The target was precorrin-2 dehydrogenase from Actinomycetota.

Target sequence: MRNPPLTMTSPTPYPINLNLQNRPVLLVGAGPVAARKSIELLQAGAALTVVAPRAVPAIANHPNLRWHQRPYQRGEVASYRLALTATGHPEIDAQVHQDAEAAGIWVNSADDLPNCNYTLPAITRQGRLQITISTEGQSPAIATWLRKRLDQQIGAEHTALLDLAHETRNEMKTQLGSSESPGWAAALDTTFALLCRGQHPQARIYLRHAVGLDSVGLDQVAAAS

Starting minibinder sequence: MSKKYTYEELVDILKALLTEDFYKEGPEENLEYIRDYPDFLNDYLNRFYTEERLREMVEEYRQ

Computed backbone of the complex, before any changes:
């Protein structure tokens, strides 16, 4: 018996960012869908094992994964922290799901929601910045539409703001003993606007002053505007 | 040594990595993936492949 699908009548999903560095992950299937998932899993640092009788070159020839050239074996998922299936064979996906439920393992089956006990959101990425969109399965079209709009709206200036904030936070820890300040929330709009105008030195001076690092930054920024 | 592959190079590389299956999943999805995540794909390719190895794979696929 399958678990009920994740729907709006189910409890609200709990979003997480998993640390997969050196953790054993199983991928059942080795076609193009599996290959794209392998790219993301490997970039996340997973110790990836792929099980499939045949594999595209992205998997078969990959230098940093293990490919077992055979069908999935019942119960095999129990040795892993996380599993994904992308086989195109619902009977295999269902067997992996049943085994995962019995072993307490999280499993996602590509394009087969009944065989999932976790889901993958839409993602937009710019450097270390990521935004995920989930609609609880209500509308993949809305999730895709928003992701594409956010891809166009989030860019190099947002990454520059993140980098500057990170640098400033580290200096606050060194010089002030804490990276907390009531100045953060109020400073970000102005700092971002300066970055968008290409005024990076002015943005840095403004932000540092706003969070308590420099006493002269606001006068310098005001004079330049 | 890190290389920034162009869109056209990424298309050729992913075609070689997926072979005929590049087209089976709807080629627009693969092209959109490359368009939307070029820095992610470049980081991935530079982490796991040399430029020489990727060139060999592309050449093998074209034959």
């Amino acid at each position: 018996m399958r678990n009920p699908p994740l729907t709006m009548t189910s409890p609200t999903p709990y979003p997480i960012n998993l640390n997969l560095q050196n953790r054993p992950v199983l991928l059942v299937g080795a076609g193009p869908v599996a290959a794209r998932k392998s790219i993301e899993l490997l970039q996340a640092g997973a110790a990836l094992t792929v099980v499939a009788p045949r594999a595209v070159p992205a998997i078969a020839n990959h230098p940093n994964l293990r490919w077992h050239q055979r069908p999935y074996q019942r119960g095999e998922v129990a040795s892993y922290r996380l599993a994904l299936t992308a086989t195109g064979h619902p009977e295999i996906d269902a067997q992996v799901h049943q085994d995962a439920e019995a072993a307490g393992i999280w499993v996602n089956s590509a394009d087969d929601l009944p065989n999932c006990n976790y889901t993958l959101p839409a993602i937009t990425r710019q450097g270390r910045l990521q935004i995920t969109i989930s609609t609880e399965g209500q509308s993949p079209a809305i999730a895709t539409w928003l992701r594409k709009r956010l891809d166009q709206q989030i860019g190099a200036e947002h990454t520059a703001l993140l980098d500057l904030a990170h640098e400033t936070r580290n200096e606050m820890k060194t010089q002030l003993g804490s990276s907390e300040s009531p100045g953060w929330a109020a400073a970000l709009d102005t700092t971002f606007a300066l970055l968008c105008r290409g005024q990076h030195p002015q943005a840095r001076i403004y932000l540092r002053h706003a969070v308590g690092l420099d006493s002269v930054g606001l006068d310098q920024v005001a004079a330049a505007s | 040594m890190s290389k920034k592959y162009t869109y056209e190079e990424l298309v050729d590389i992913l075609k070689a990595l997926l072979t005929e299956d590049f087209y089976k999943e709807g080629p627009e999805e693969n092209l959109e993936y490359i368009r939307d995540y070029p820095d992610f794909l470049n980081d991935y390719l530079n982490r796991f492949y040399t430029e020489e190895r990727l060139r060999e794979m592309v050449e093998e696929y074209r034959q």

All structures and effects on binding were computed rather than measured.

## Round 1: Tyr44Arg

The predicted binding outcome for Tyr44Arg, relative to the starting design, was a large loss. Tyr44, in the binder's fourth helix, had rested against target Ile39 and Leu42 and hydrogen-bonded to target His62. The variant could not be placed reliably, perhaps because a flexible, charged side chain was a poor replacement for a ring on this nonpolar patch.

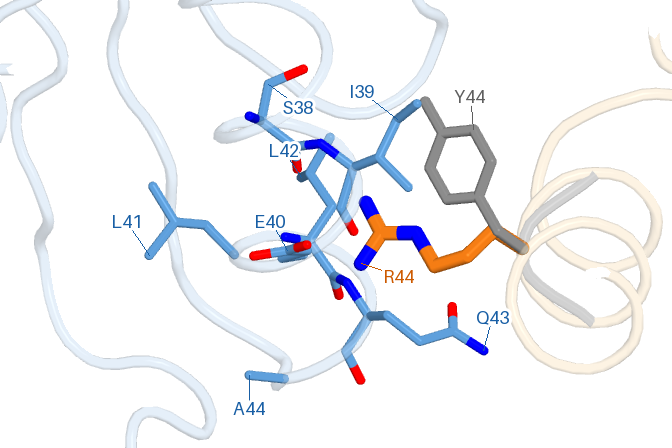
Tyr44Arg overlaid on the earlier pose, with the old side chain in gray, the new one in orange, and target residues including Ile39, Leu42 and Gln43 in blue. In every panel, a dashed line is a polar contact in that particular model; the text counts only contacts that most of the models share.

## Round 2: Arg35Tyr

In silico, the affinity of the Arg35Tyr variant declined sharply relative to the running best, still the starting design. Arg35, in the binder's third helix, had made no persistent contact with the target, so the contacts did not explain why the variant lacked a well-defined binding mode.

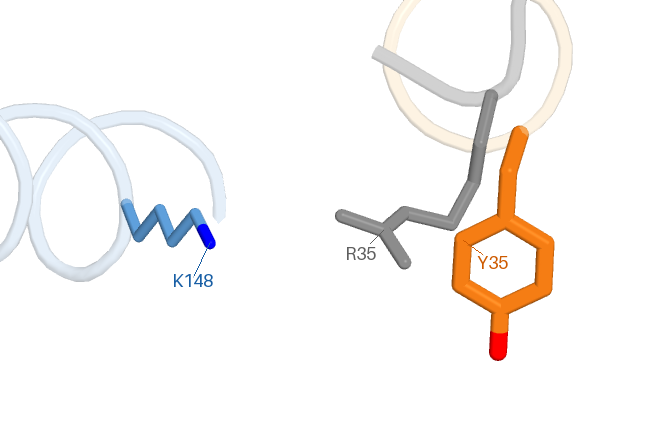
Arg35Tyr overlaid on the earlier pose, with target Lys148.

## Round 3: Tyr33Asn

Under Tyr33Asn, predicted affinity for the target fell steeply. Binder Tyr33 had lain against target Arg36, and no dependable pose emerged without it. The short amide of asparagine probably could not cover the arginine as the ring had.

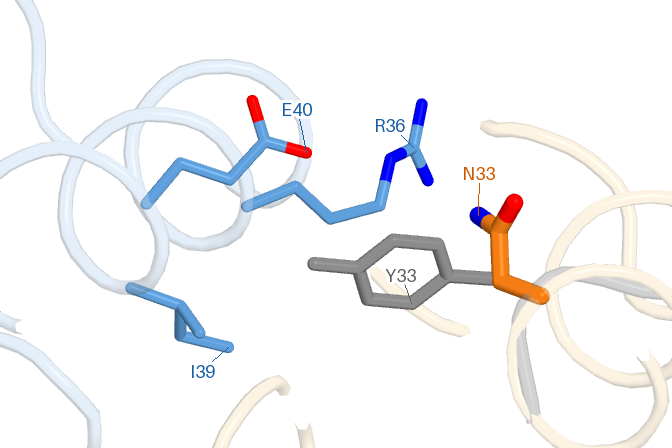
Tyr33Asn overlaid on the earlier pose, with target Arg36, Ile39 and Glu40.

## Round 4: Leu18Phe

Leu18Phe was predicted to stabilize binding and became the running best. In the binder's first helix, leucine had touched only target Pro32, whereas phenylalanine reached target Ala35, Arg36, Ile39 and Ala58. The larger ring appeared to fill space between two target helices.

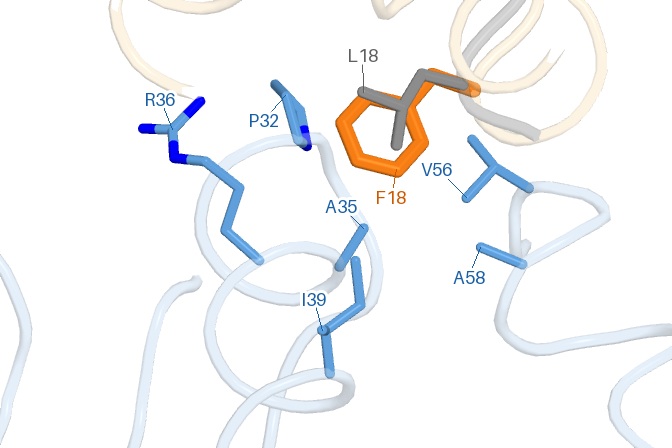
Leu18Phe with target Pro32, Ala35, Arg36, Ile39 and Ala58.

## Round 5: Asp21Ala/Asp36Ser

In this binder, Asp21Ala/Asp36Ser boosted predicted binding, and both substitutions were carried forward. Position 21, in the second helix, kept its contact with target Pro32 but lost target Val56. Position 36, in the third, exchanged a salt bridge with target Arg147 for a hydrogen bond. Removing a charge beside nonpolar residues may have helped, but neither substitution was tested alone.

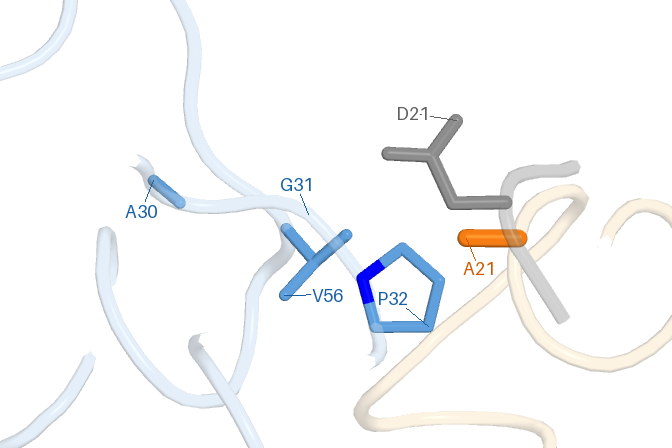
Asp21Ala with target Gly31, Pro32 and Val56.

## Round 6: Tyr33Glu/Phe40Trp

In the Tyr33Glu/Phe40Trp variant, modelled recognition of the target was poorer than in the running best. Binder Glu33 formed a salt bridge with target Arg36 in place of ring packing. Trp40, in the binder's fourth helix, retained target Glu40, Gln43 and Arg125, adding contact with Ile39 and a backbone hydrogen bond to Gln43.

Elsewhere, binder Tyr37 gained hydrogen bonds to target Arg147 and Asp151, but binder Glu32 and Ser36 both released Arg147, and binder Phe18 left target Ala58. These losses may have outweighed the gains, although the two substitutions could not be judged separately.

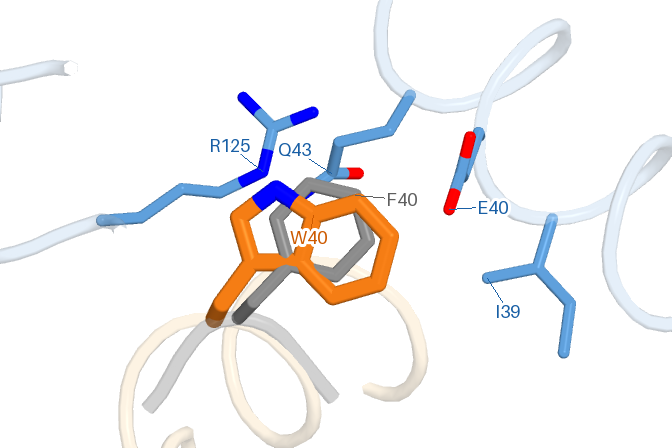
Phe40Trp with target Ile39, Glu40, Gln43 and Arg125.

## Round 7: Phe18Leu

Compared with the running best, the reversion Phe18Leu brought a large loss in predicted binding. It removed the ring that had met target Ala35, Arg36, Ile39 and Ala58, and left the binder's placement uncertain. The starting design had accommodated leucine, so the intervening pair of substitutions may have increased reliance on the ring.

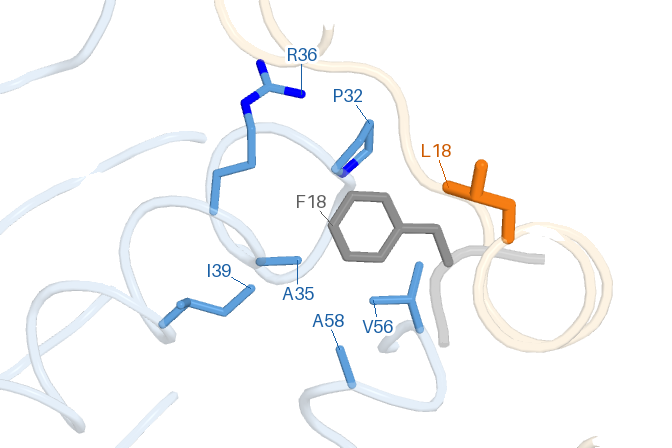
Phe18Leu overlaid on the earlier pose, with target Ala35, Arg36, Ile39 and Ala58.

## Round 8: Glu32Val

The computed affinity of the Glu32Val variant dropped far below that of the running best. Glu32, in the binder's third helix, had formed a salt bridge with target Arg147, and the variant gave no trustworthy pose. Valine lacks the charge and is less suited to helices, and either property could have contributed.

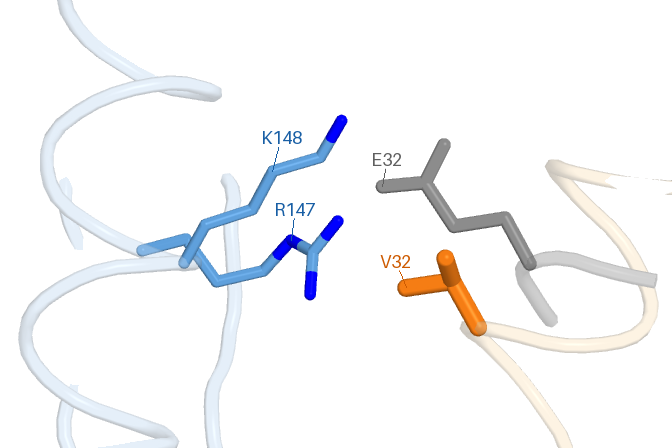
Glu32Val with target Arg147 and Lys148.

## Round 9: Glu29Asp

Under Glu29Asp, predicted affinity held steady, and the running best was unchanged. Glu29, in the binder's third helix, had both packed against target Arg36 and paired with its charge, while the shorter aspartate made no lasting contact. This salt bridge therefore seemed dispensable.

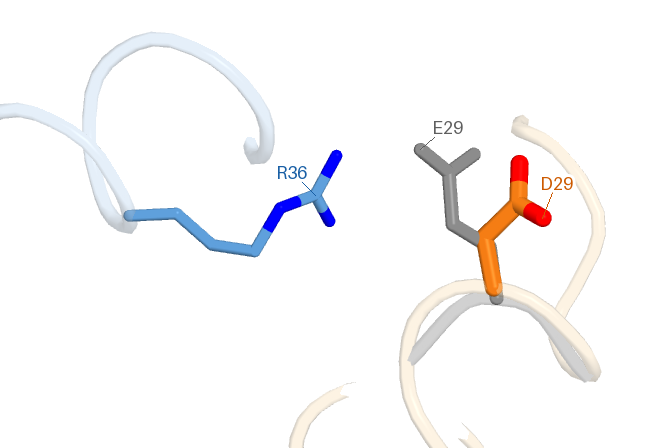
Glu29Asp with target Arg36.

## Round 10: Leu17Met

Leu17Met was about neutral for predicted binding and was not kept. Both residues, in the binder's first helix, sat against target Ala58 and shared a backbone hydrogen bond with it, which requires no particular side chain. Binder Phe18 gained contact with target Pro32, and binder Phe40 with target Ile39, without evident benefit.

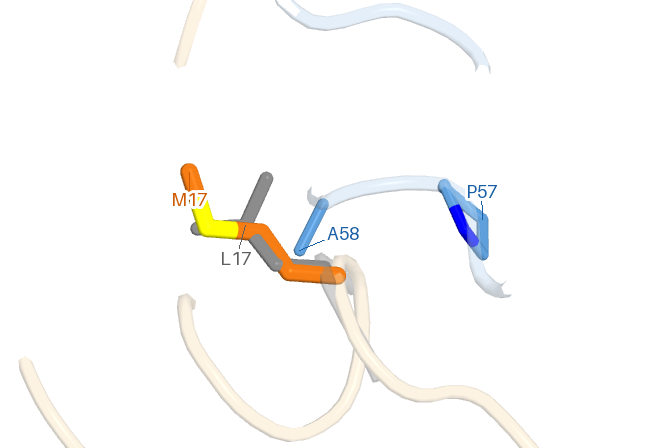
Leu17Met with target Pro57 and Ala58.

## Round 11: Thr19Gly

Thr19Gly strengthened predicted binding and joined the running best. Threonine, in the loop after the binder's first helix, had leaned on target Pro57, which glycine only grazed. Binder Phe18 and Phe40 picked up target Pro32 and Ile39, respectively, but the same additions had brought no gain in round 10. Glycine's conformational freedom may instead have eased the turn.

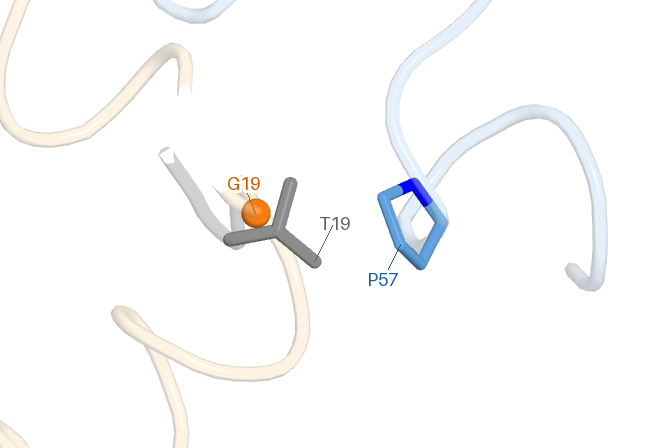
Thr19Gly with target Pro57.

## Round 12: Leu17Tyr

In the Leu17Tyr variant, predicted recognition was poorer than in the running best. Tyrosine preserved both interactions with target Ala58 and also reached target Ile39, but binder Phe18 lost Ala58 and binder Tyr49 lost target His62. Since flexible methionine had been tolerated, the bulky ring may have crowded its neighbours.

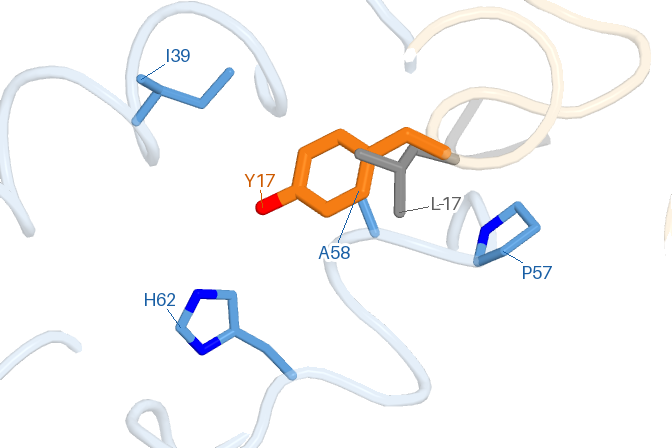
Leu17Tyr with target Ile39, Pro57, Ala58 and His62.

## Round 13: Tyr49Phe

The predicted outcome for Tyr49Phe was essentially a draw with the running best, and tyrosine stayed. At this binder loop position, either ring lay against target His62 and Pro63, suggesting that the hydroxyl mattered little. Binder Tyr44 also gained packing against His62.

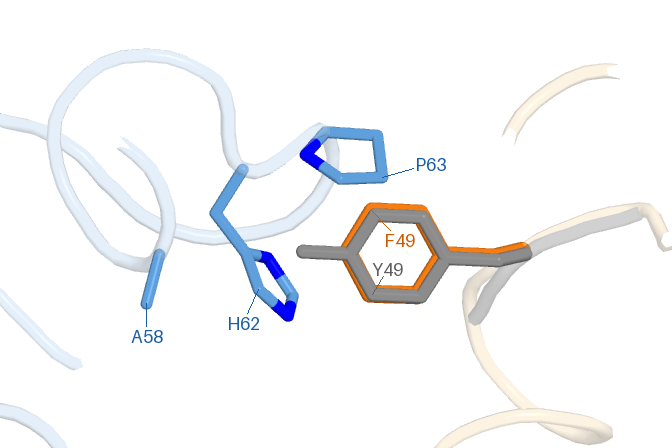
Tyr49Phe with target Ala58, His62 and Pro63.

## Round 14: Asp43Leu

In silico, the affinity of the Asp43Leu variant was on par with the running best, which was retained. Both side chains, in the binder's fourth helix, merely brushed target Gln43, as expected of a peripheral position. Binder Tyr49 lost contact with target His62 at no apparent cost.

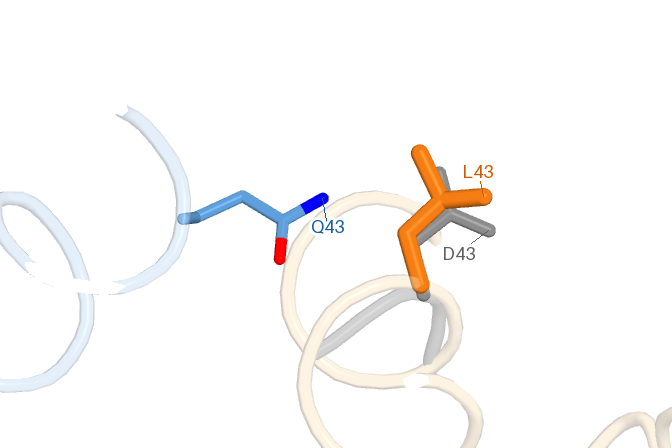
Asp43Leu with target Gln43.

## Round 15: Glu25Leu

Under Glu25Leu, predicted affinity went down, and glutamate was kept. Either residue in this binder loop contacted target Pro32. Binder Phe18, however, shifted from target Pro32 to Ile39, while binder Phe40 lost Ile39. This rearrangement or the loss of a polar loop residue may have been responsible, but the contacts did not settle the cause.

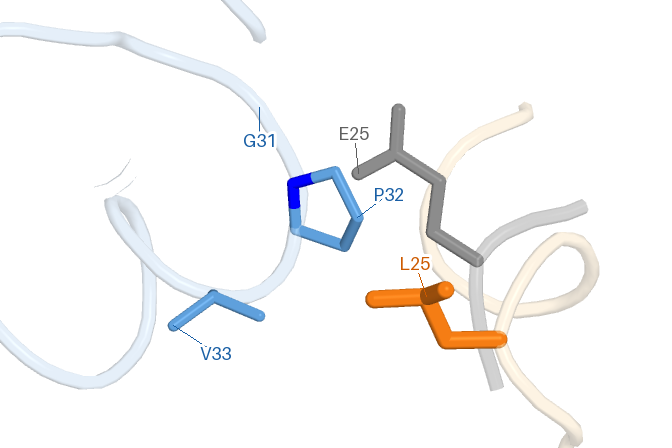
Glu25Leu with target Gly31, Pro32 and Val33.

## Round 16: Tyr23Asp

Tyr23Asp was computed to stabilize binding and was adopted into the running best. Neither residue, in the binder's second helix, engaged the target consistently, so the contacts left the gain unexplained.

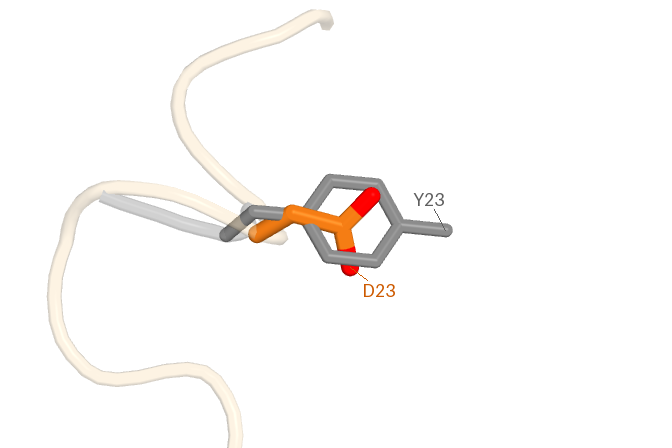
Tyr23Asp, with no target residue near enough to be drawn.

## Round 17: Phe18Leu

In this later background, Phe18Leu reduced predicted binding, though less severely than in round 7. Phenylalanine had spanned target Pro32, Ala35, Arg36 and Ala58, whereas leucine reached only Pro32, and binder Tyr49 also lost target His62. The result again pointed to the value of the ring's broader reach.

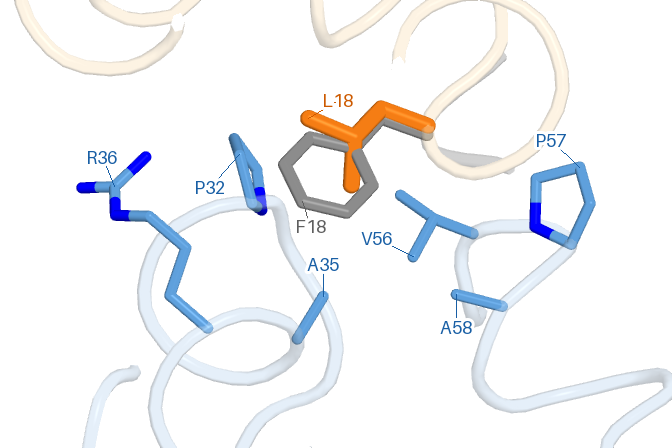
Phe18Leu with target Pro32, Ala35, Arg36 and Ala58.

## The final design and the target's preferences

The best design overall came from round 16 and carried Leu18Phe/Thr19Gly/Asp21Ala/Tyr23Asp/Asp36Ser. It was predicted to bind far better than the starting design, with a confidently modelled interface.

Final sequence: MSKKYTYEELVDILKALFGEAFDKEGPEENLEYIRSYPDFLNDYLNRFYTEERLREMVEEYRQ

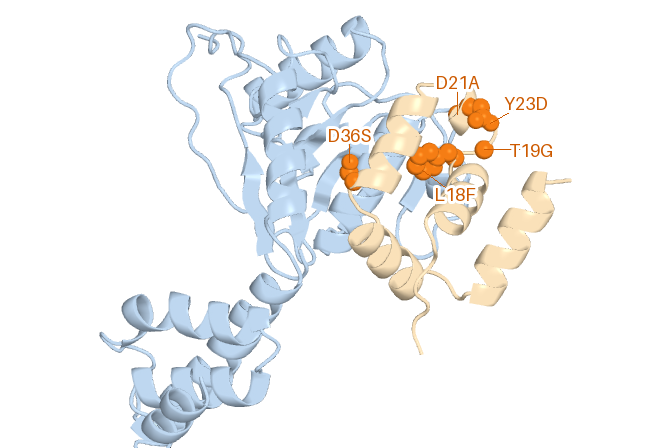
The final complex, with the target in pale blue, the binder in pale orange, and side chains that differ from the start as orange spheres.

The predictions favored aromatic side chains along the target helix running from Pro32 to Gln43. The clearest cases were binder Phe18 between that helix and target Ala58, binder Tyr33 against target Arg36, and binder Tyr44 on target Ile39 and Leu42, with a hydrogen bond to His62. Binder Phe40 and Phe48 extended this surface, although neither was tested in isolation. Beside it, the predictions favored glutamate at binder position 32, facing target Arg147 and Lys148. They also favored glycine at binder position 19, aspartate at 23, and alanine at 21 together with serine at 36.

Leucine or methionine served at binder position 17, either acid at 29, aspartate or leucine at 43, and tyrosine or phenylalanine at 49. The predictions argued against replacing the rings at 18, 33 and 44 with smaller or charged residues, and against tyrosine at 17, leucine at 25 or valine at 32. They also disfavored tyrosine in place of binder Arg35, even though that arginine had no lasting contact with the target.